Scientist: The target is a DUF1653 domain-containing protein: MQQLQIGRVYRHFKGDYYLVEALAKDSESGEPCVIYRKLYGDGGLWVRPLAMFLSKVDREKYPDAEQEYRFALQDIPSAAGHE

The starting minibinder is: ENEVLFLAKALGMSLRQYRRYLEAQFENLKDWLKSISPKLFENYERHHKKRMRQAEAAIAAAQ

In silico complex, binder last:
């Protein structure tokens, strides 16, 4: 199971990019939820259960998807890295 | 609209810590976003500036 990395950018398998802003707990179930931001459009926030955020693409529905997970962590050089 | 207050609390940060976090986030992401596309960067930059103004307004309101 991959671990969520807060403050990092993920690519949705359909091509859009999202920034993970925080984790929060569902007040009724106690389940952890990911709070993430669209890096397009109005830049609004979305909420999704952590397990669903980390889940794999449904290959029956999307057999040609280019990535295994619905959200793929993007490897971004840190600001402290100068090459 | 008050998402700044929500996110700062969710991250366990003061408003001033959150403002600094946003500044660091911008520096970490800007060059990569530009490399993906100028449109992606322009969208992010616009919303980043809005969030910075909201954070500064929230800090001022707490004075």
């Amino acid at each position: 199971m991959q671990q969520l990395q807060i403050g990092r950018v993920y690519r949705h398998f359909k091509g859009d990019y999202y920034l993970v802003e925080a984790l929060a707990k569902d007040s009724e179930s106690g389940e952890p939820c990911v709070i993430y931001r669209k890096l397009y459009g109005d830049g609004g926030l979305w909420v999704r259960p952590l397990a669903m955020f980390l889940s794999k693409v449904d290959r029956e529905k999307y057999p040609d998807a280019e990535q295994e997970y619905r959200f793929a962590l993007q490897d971004i050089p840190s600001a402290a890295g100068h090459e | 609209e008050n998402e700044v207050l929500f996110l700062a609390k969710a991250l366990g940060m003061s408003l001033r810590q959150y403002r600094r976090y946003l500044e660091a986030q911008f520096e970490n992401l800007k060059d990569w976003l530009k490399s993906i596309s100028p449109k992606l960067f322009e969208n992010y930059e616009r919303h980043h500036k809005k969030r910075m103004r909201q954070a500064e307004a929230a800090i001022a309101a707490a004075q």

Colleague: The structures and outcomes here are all predictions, with no experimental measurements behind them.

Scientist: What does replacing binder leucine 29 with aspartate, in helix 2, do?

Colleague: Leucine 29 to aspartate ranks far lower, so leucine stays. Leu29 rests against target Val9 and Ile76, whereas the aspartate candidate cannot be placed reliably. Burying a charge beside these nonpolar side chains is probably costly.

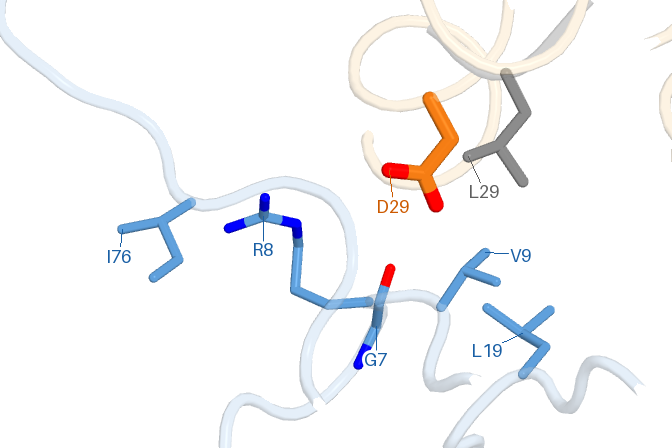
Leucine 29 to aspartate, with the old side chain gray, the new one orange and target residues, including Val9 and Ile76, blue. In every panel, a dashed line is a polar contact in that particular model; a bond that most other predictions lack is treated as absent in the text.

Scientist: And glutamate 27 to valine with asparagine 28 to isoleucine, in the same helix?

Colleague: The pair is predicted to be neutral and is not kept. Position 27 has no stable target contact either way, and both residues at 28 only graze target Ile76. The added hydrophobic surface seems to have little to cover.

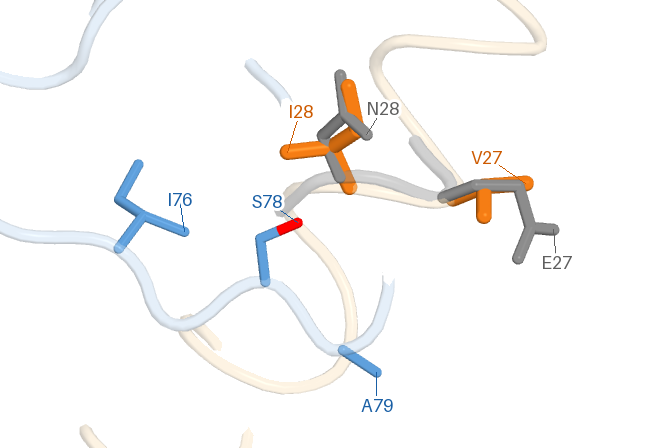
Glutamate 27 to valine and asparagine 28 to isoleucine, with target Ile76, Ser78 and Ala79.

Scientist: What about tyrosine 21 to phenylalanine plus glutamine 25 to leucine, also in helix 2?

Colleague: This candidate underperforms in silico and is dropped. Phe21 loses the tyrosine's faint contact with target Gly7. Gln25 only brushes target Leu19 and Glu21, while Leu25 settles against Gly7 and Leu19. That closer fit doesn't explain the decline, and neither replacement can be blamed alone.

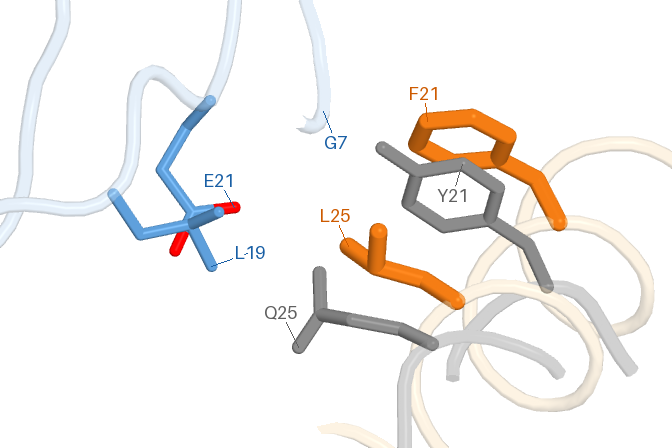
Tyrosine 21 to phenylalanine and glutamine 25 to leucine, with target Gly7, Leu19 and Glu21.

Scientist: How does isoleucine 36 to glutamate fare, further along helix 2?

Colleague: Predicted affinity increases, making this the best design so far. Ile36 lies against target Tyr17, and Glu36 keeps that contact while adding a hydrogen bond. Glutamate probably suits tyrosine because its methylene groups can meet the ring while its carboxylate accepts a bond from the hydroxyl. Binder Trp32 also gains a hydrogen bond to the backbone of target Gln74.

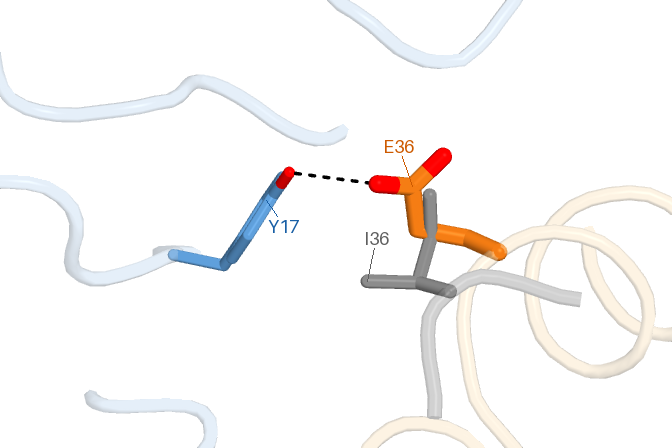
Isoleucine 36 to glutamate, with target Tyr17.

Scientist: With Glu36 in place, what comes of tyrosine 21 to lysine?

Colleague: It ranks lower, so tyrosine remains. Tyr21 skims target Ile6 and Gly7, whereas Lys21 forms a salt bridge with target Glu21. However, binder Trp32 loses its bond to Gln74, and both it and binder Leu29 lose contact with target Asp75. Those losses may outweigh the new charge pair.

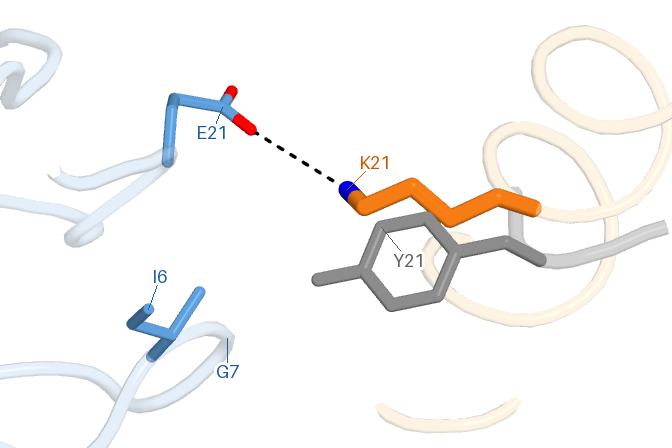
Tyrosine 21 to lysine, with target Ile6, Gly7 and Glu21.

Scientist: And leucine 29 to phenylalanine?

Colleague: It outperforms the best design so far in silico and takes its place. Leu29 touches target Val9 and Asp75, while Phe29 reaches Val9, Tyr17, Leu39 and Ile76, plausibly covering that hydrophobic patch more fully. The binder also shifts: its Tyr18 gains a hydrogen bond to target Glu21, and its Glu3 loses a salt bridge with target Arg37.

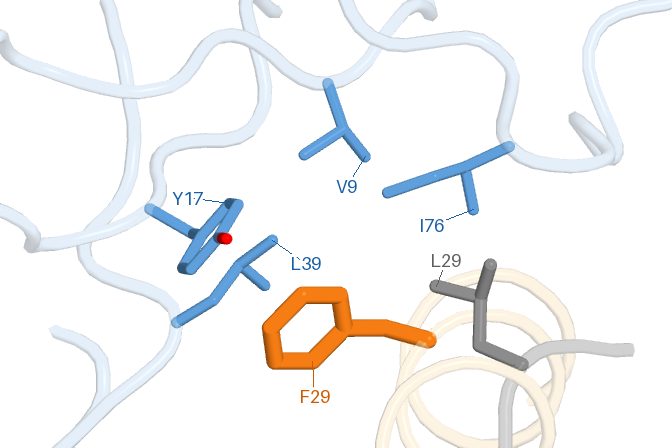
Leucine 29 to phenylalanine, the old binder overlaid on the new pose, with target Val9, Tyr17, Leu39 and Ile76.

Scientist: What of leucine 11 to proline, in helix 1, together with phenylalanine 29 to isoleucine?

Colleague: Predicted affinity decreases sharply, and both are discarded. Pro11 loses the leucine's light contact with target Ile6 and Glu21. In a shifted pose, Ile29 meets target Val9 and Leu19 but gives up the ring's other partners. Proline may disrupt the helix, though its effect can't be separated from the loss of the ring.

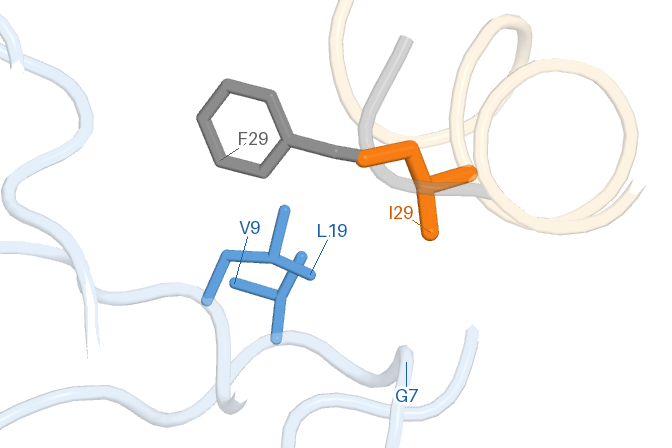
Phenylalanine 29 to isoleucine, the old binder overlaid on the new pose, with target Gly7, Val9 and Leu19.

Scientist: How about glutamine 25 to glutamate, phenylalanine 29 to asparagine and, in helix 3, histidine 47 to isoleucine?

Colleague: The combination ranks higher, and all three carry forward. Gln25 has been hydrogen bonding to target Gly7, Ser78 and Ala79, whereas Glu25 simply lies against Gly7 and Leu19. Asn29 trades the ring's hydrophobic contacts for a hydrogen bond to the Gly7 backbone, which a neutral amide can donate and aspartate cannot. Where His47 hardly reaches target Gly41, Ile47 sits against Leu39 and Gly43. The binder moves again, restoring its Glu3 salt bridge. No single replacement can take the credit.

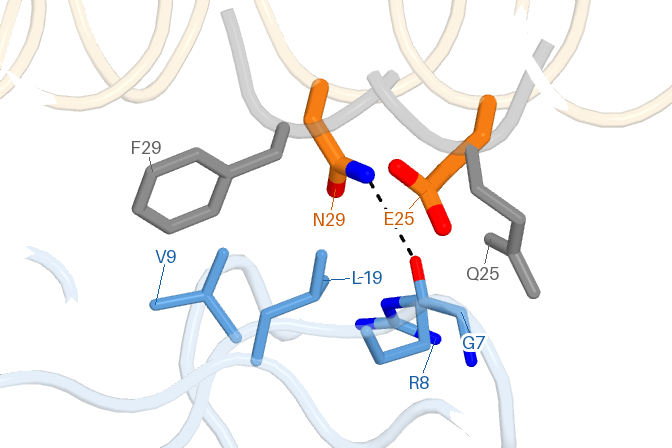
Glutamine 25 to glutamate and phenylalanine 29 to asparagine, the old binder overlaid on the new pose, with target Gly7, Arg8, Val9 and Leu19.

Scientist: What happens with phenylalanine 41 to glycine, in helix 3?

Colleague: It is predicted to be strongly deleterious, so Phe41 stays. Neither residue holds a contact with the target, so the interface offers little explanation. Glycine may loosen the helix or remove support within the binder's own fold.

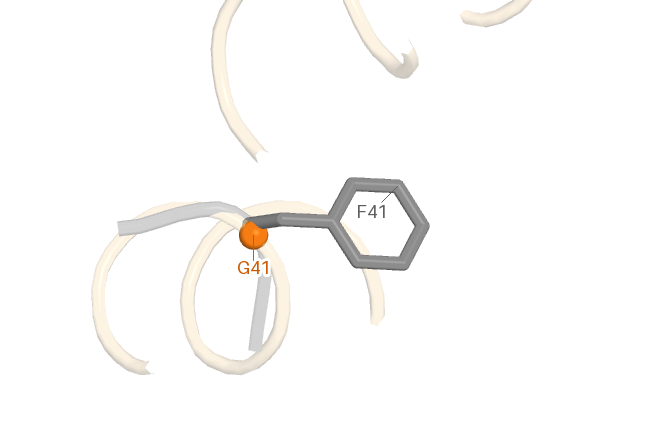
Phenylalanine 41 to glycine, with no target residue near enough to draw.

Scientist: And asparagine 43 to tryptophan, nearby?

Colleague: That candidate ranks far lower and is set aside. Asn43 touches target Leu39 and hydrogen bonds to its backbone. Trp43 spreads over target Leu39, Tyr40 and Gly41 without that bond, and binder Arg46 loses its own bond to the Gly41 backbone. This loop appears to favor hydrogen bonding over bulk.

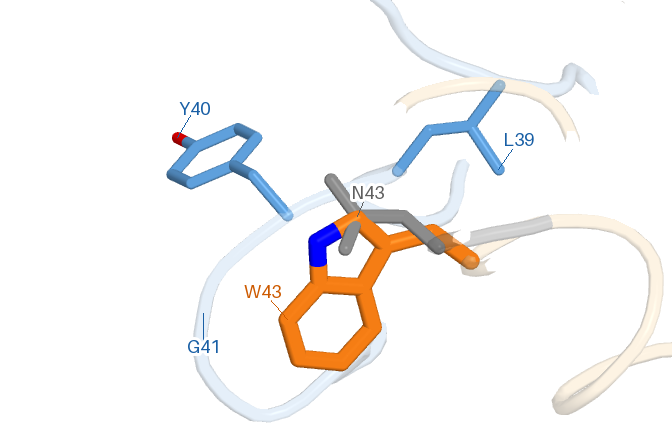
Asparagine 43 to tryptophan, with target Leu39, Tyr40 and Gly41.

Scientist: Back in helix 1, what does leucine 11 to methionine do?

Colleague: Predicted affinity is essentially unchanged, and leucine is retained. Leu11 now rests on target Ala22, while the more flexible Met11 only skims Ile6 and Glu21. The exact fit here may matter little.

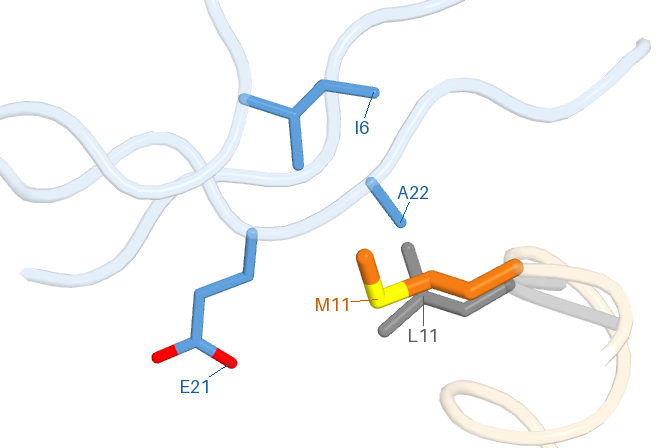
Leucine 11 to methionine, with target Ile6, Glu21 and Ala22.

Scientist: And next to it, alanine 10 to serine?

Colleague: It ranks about level and is not adopted. Ala10 lightly touches target Ala22 and Leu23, and Ser10 adds only a glancing contact with Ala24. Both are small, and the hydroxyl apparently finds no partner on the target.

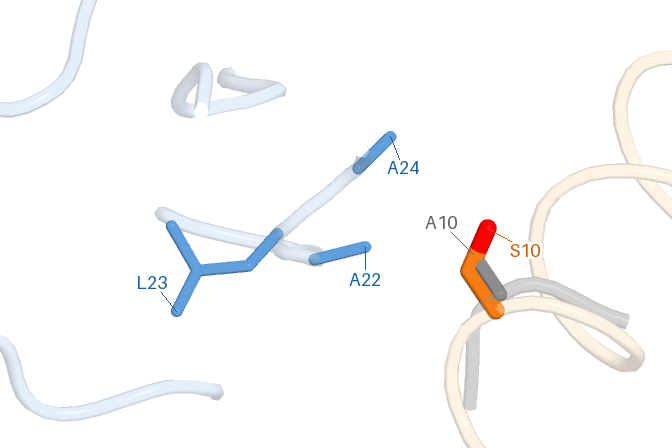
Alanine 10 to serine, with target Ala22, Leu23 and Ala24.

Scientist: How does tyrosine 18 to tryptophan, in helix 2, compare?

Colleague: It underperforms badly in silico, so Tyr18 stays. Either ring only just reaches target Glu21. Binder Glu25 ends up near that same negative charge, and binder Asn43 fits less closely against target Leu39, but these changes don't clearly explain so large a drop.

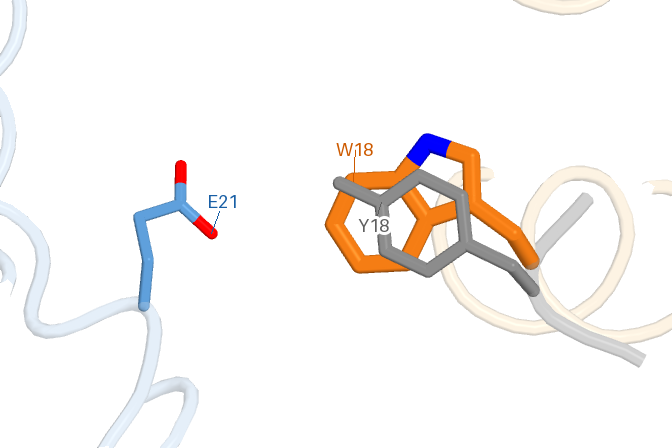
Tyrosine 18 to tryptophan, with target Glu21.

Scientist: What about glutamate 25 to tyrosine?

Colleague: Predicted affinity decreases steeply, and glutamate is kept. Both side chains lie against target Gly7 and Leu19. With tyrosine, though, binder Asn29 loses its bond to Gly7, and binder Trp32 and Leu33 come away from target Tyr17 and Val9, respectively. The larger ring may keep the rest of helix 2 from seating.

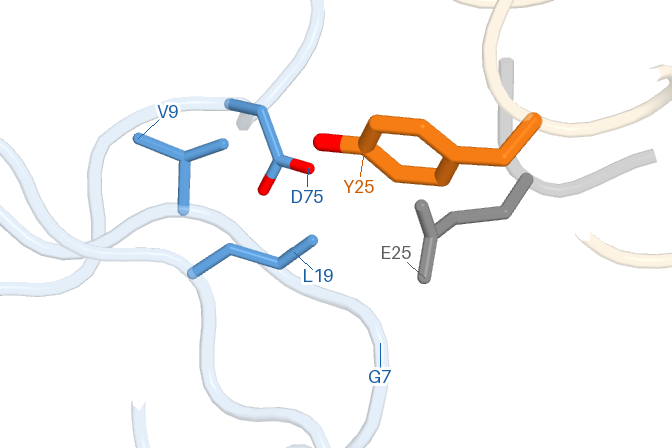
Glutamate 25 to tyrosine, with target Gly7, Val9, Leu19 and Asp75.

Scientist: And leucine 40 to glutamate, in helix 3?

Colleague: This ranks much lower, leaving leucine in place. Leu40 covers target Tyr17 and Leu39. Glu40 keeps Tyr17, loses Leu39 and brings its negative charge close to target Asp16. Repulsion and lost hydrophobic contact probably both contribute.

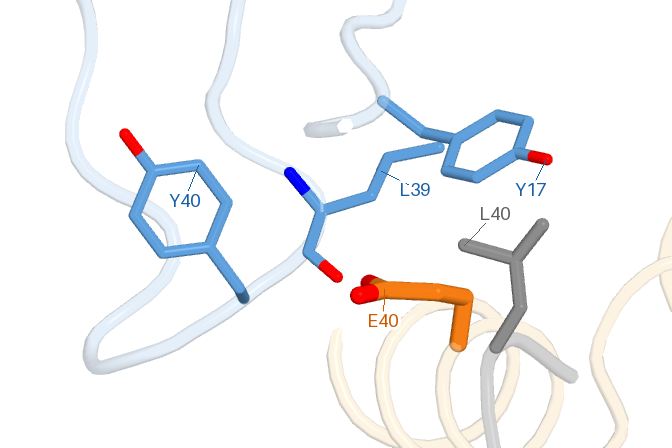
Leucine 40 to glutamate, with target Tyr17, Leu39 and Tyr40.

Scientist: What comes of valine 4 to alanine, in helix 1, with glutamine 54 to glutamate, in helix 3?

Colleague: The pair is predicted to be beneficial and is kept. Neither position has a lasting target contact before or after. Elsewhere, binder Ile47 gains contact with target Arg37, binder Lys50 nears that arginine's like charge, and binder Leu7 leaves target Glu21. These mixed changes don't account for the gain.

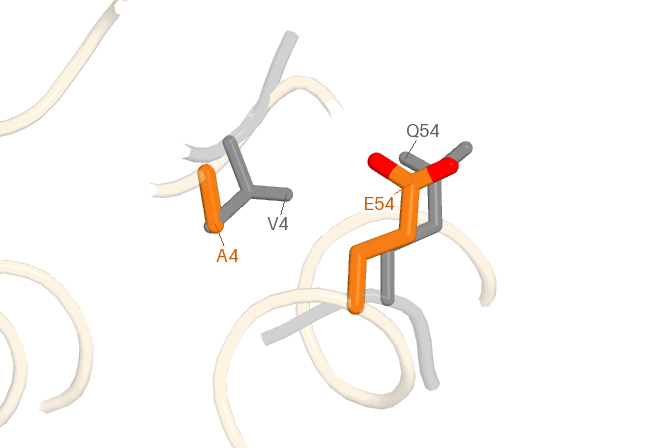
Valine 4 to alanine and glutamine 54 to glutamate, with no target residue near enough to draw.

Scientist: Which design ranks highest overall?

Colleague: That one, which carries Ala4, Glu25, Asn29, Glu36, Ile47 and Glu54. It ranks far above the start, and its interface is modelled with confidence. Its sequence is: ENEALFLAKALGMSLRQYRRYLEAEFENNKDWLKSESPKLFENYERIHKKRMREAEAAIAAAQ

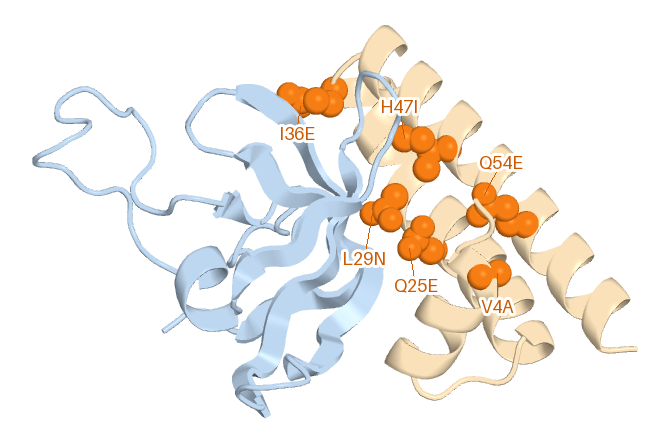
The whole final complex, with the target pale blue, the binder pale orange and side chains that differ from the start as orange spheres.

Scientist: So what does this target want from a binder?

Colleague: The predictions favor hydrophobic cover for target Val9, Tyr17 and Leu39, supplied by binder Trp32, Leu33, Leu40 and Ile47. In helix 1, binder Phe6 and Leu11 add nonpolar contacts with target Ile35 and Ala22.

Around that center, they favor polar side chains with specific partners: binder Glu36 with target Tyr17, binder Glu3 with target Arg37, and binder Arg51 with target Glu21. Binder Asn29, Asn43 and Arg46 bond to the target backbone at Gly7, Leu39 and Gly41, respectively. Position 29 can also take an aromatic ring in a different pose, and asparagine there is supported only alongside Glu25 and Ile47.

They disfavor negative charge at binder positions 29 and 40, lysine at 21, tryptophan at 18 or 43, and tyrosine at 25. They also argue against residues that can weaken a helix, namely glycine at 41 and possibly proline at 11, even where the position has little or no contact with the target.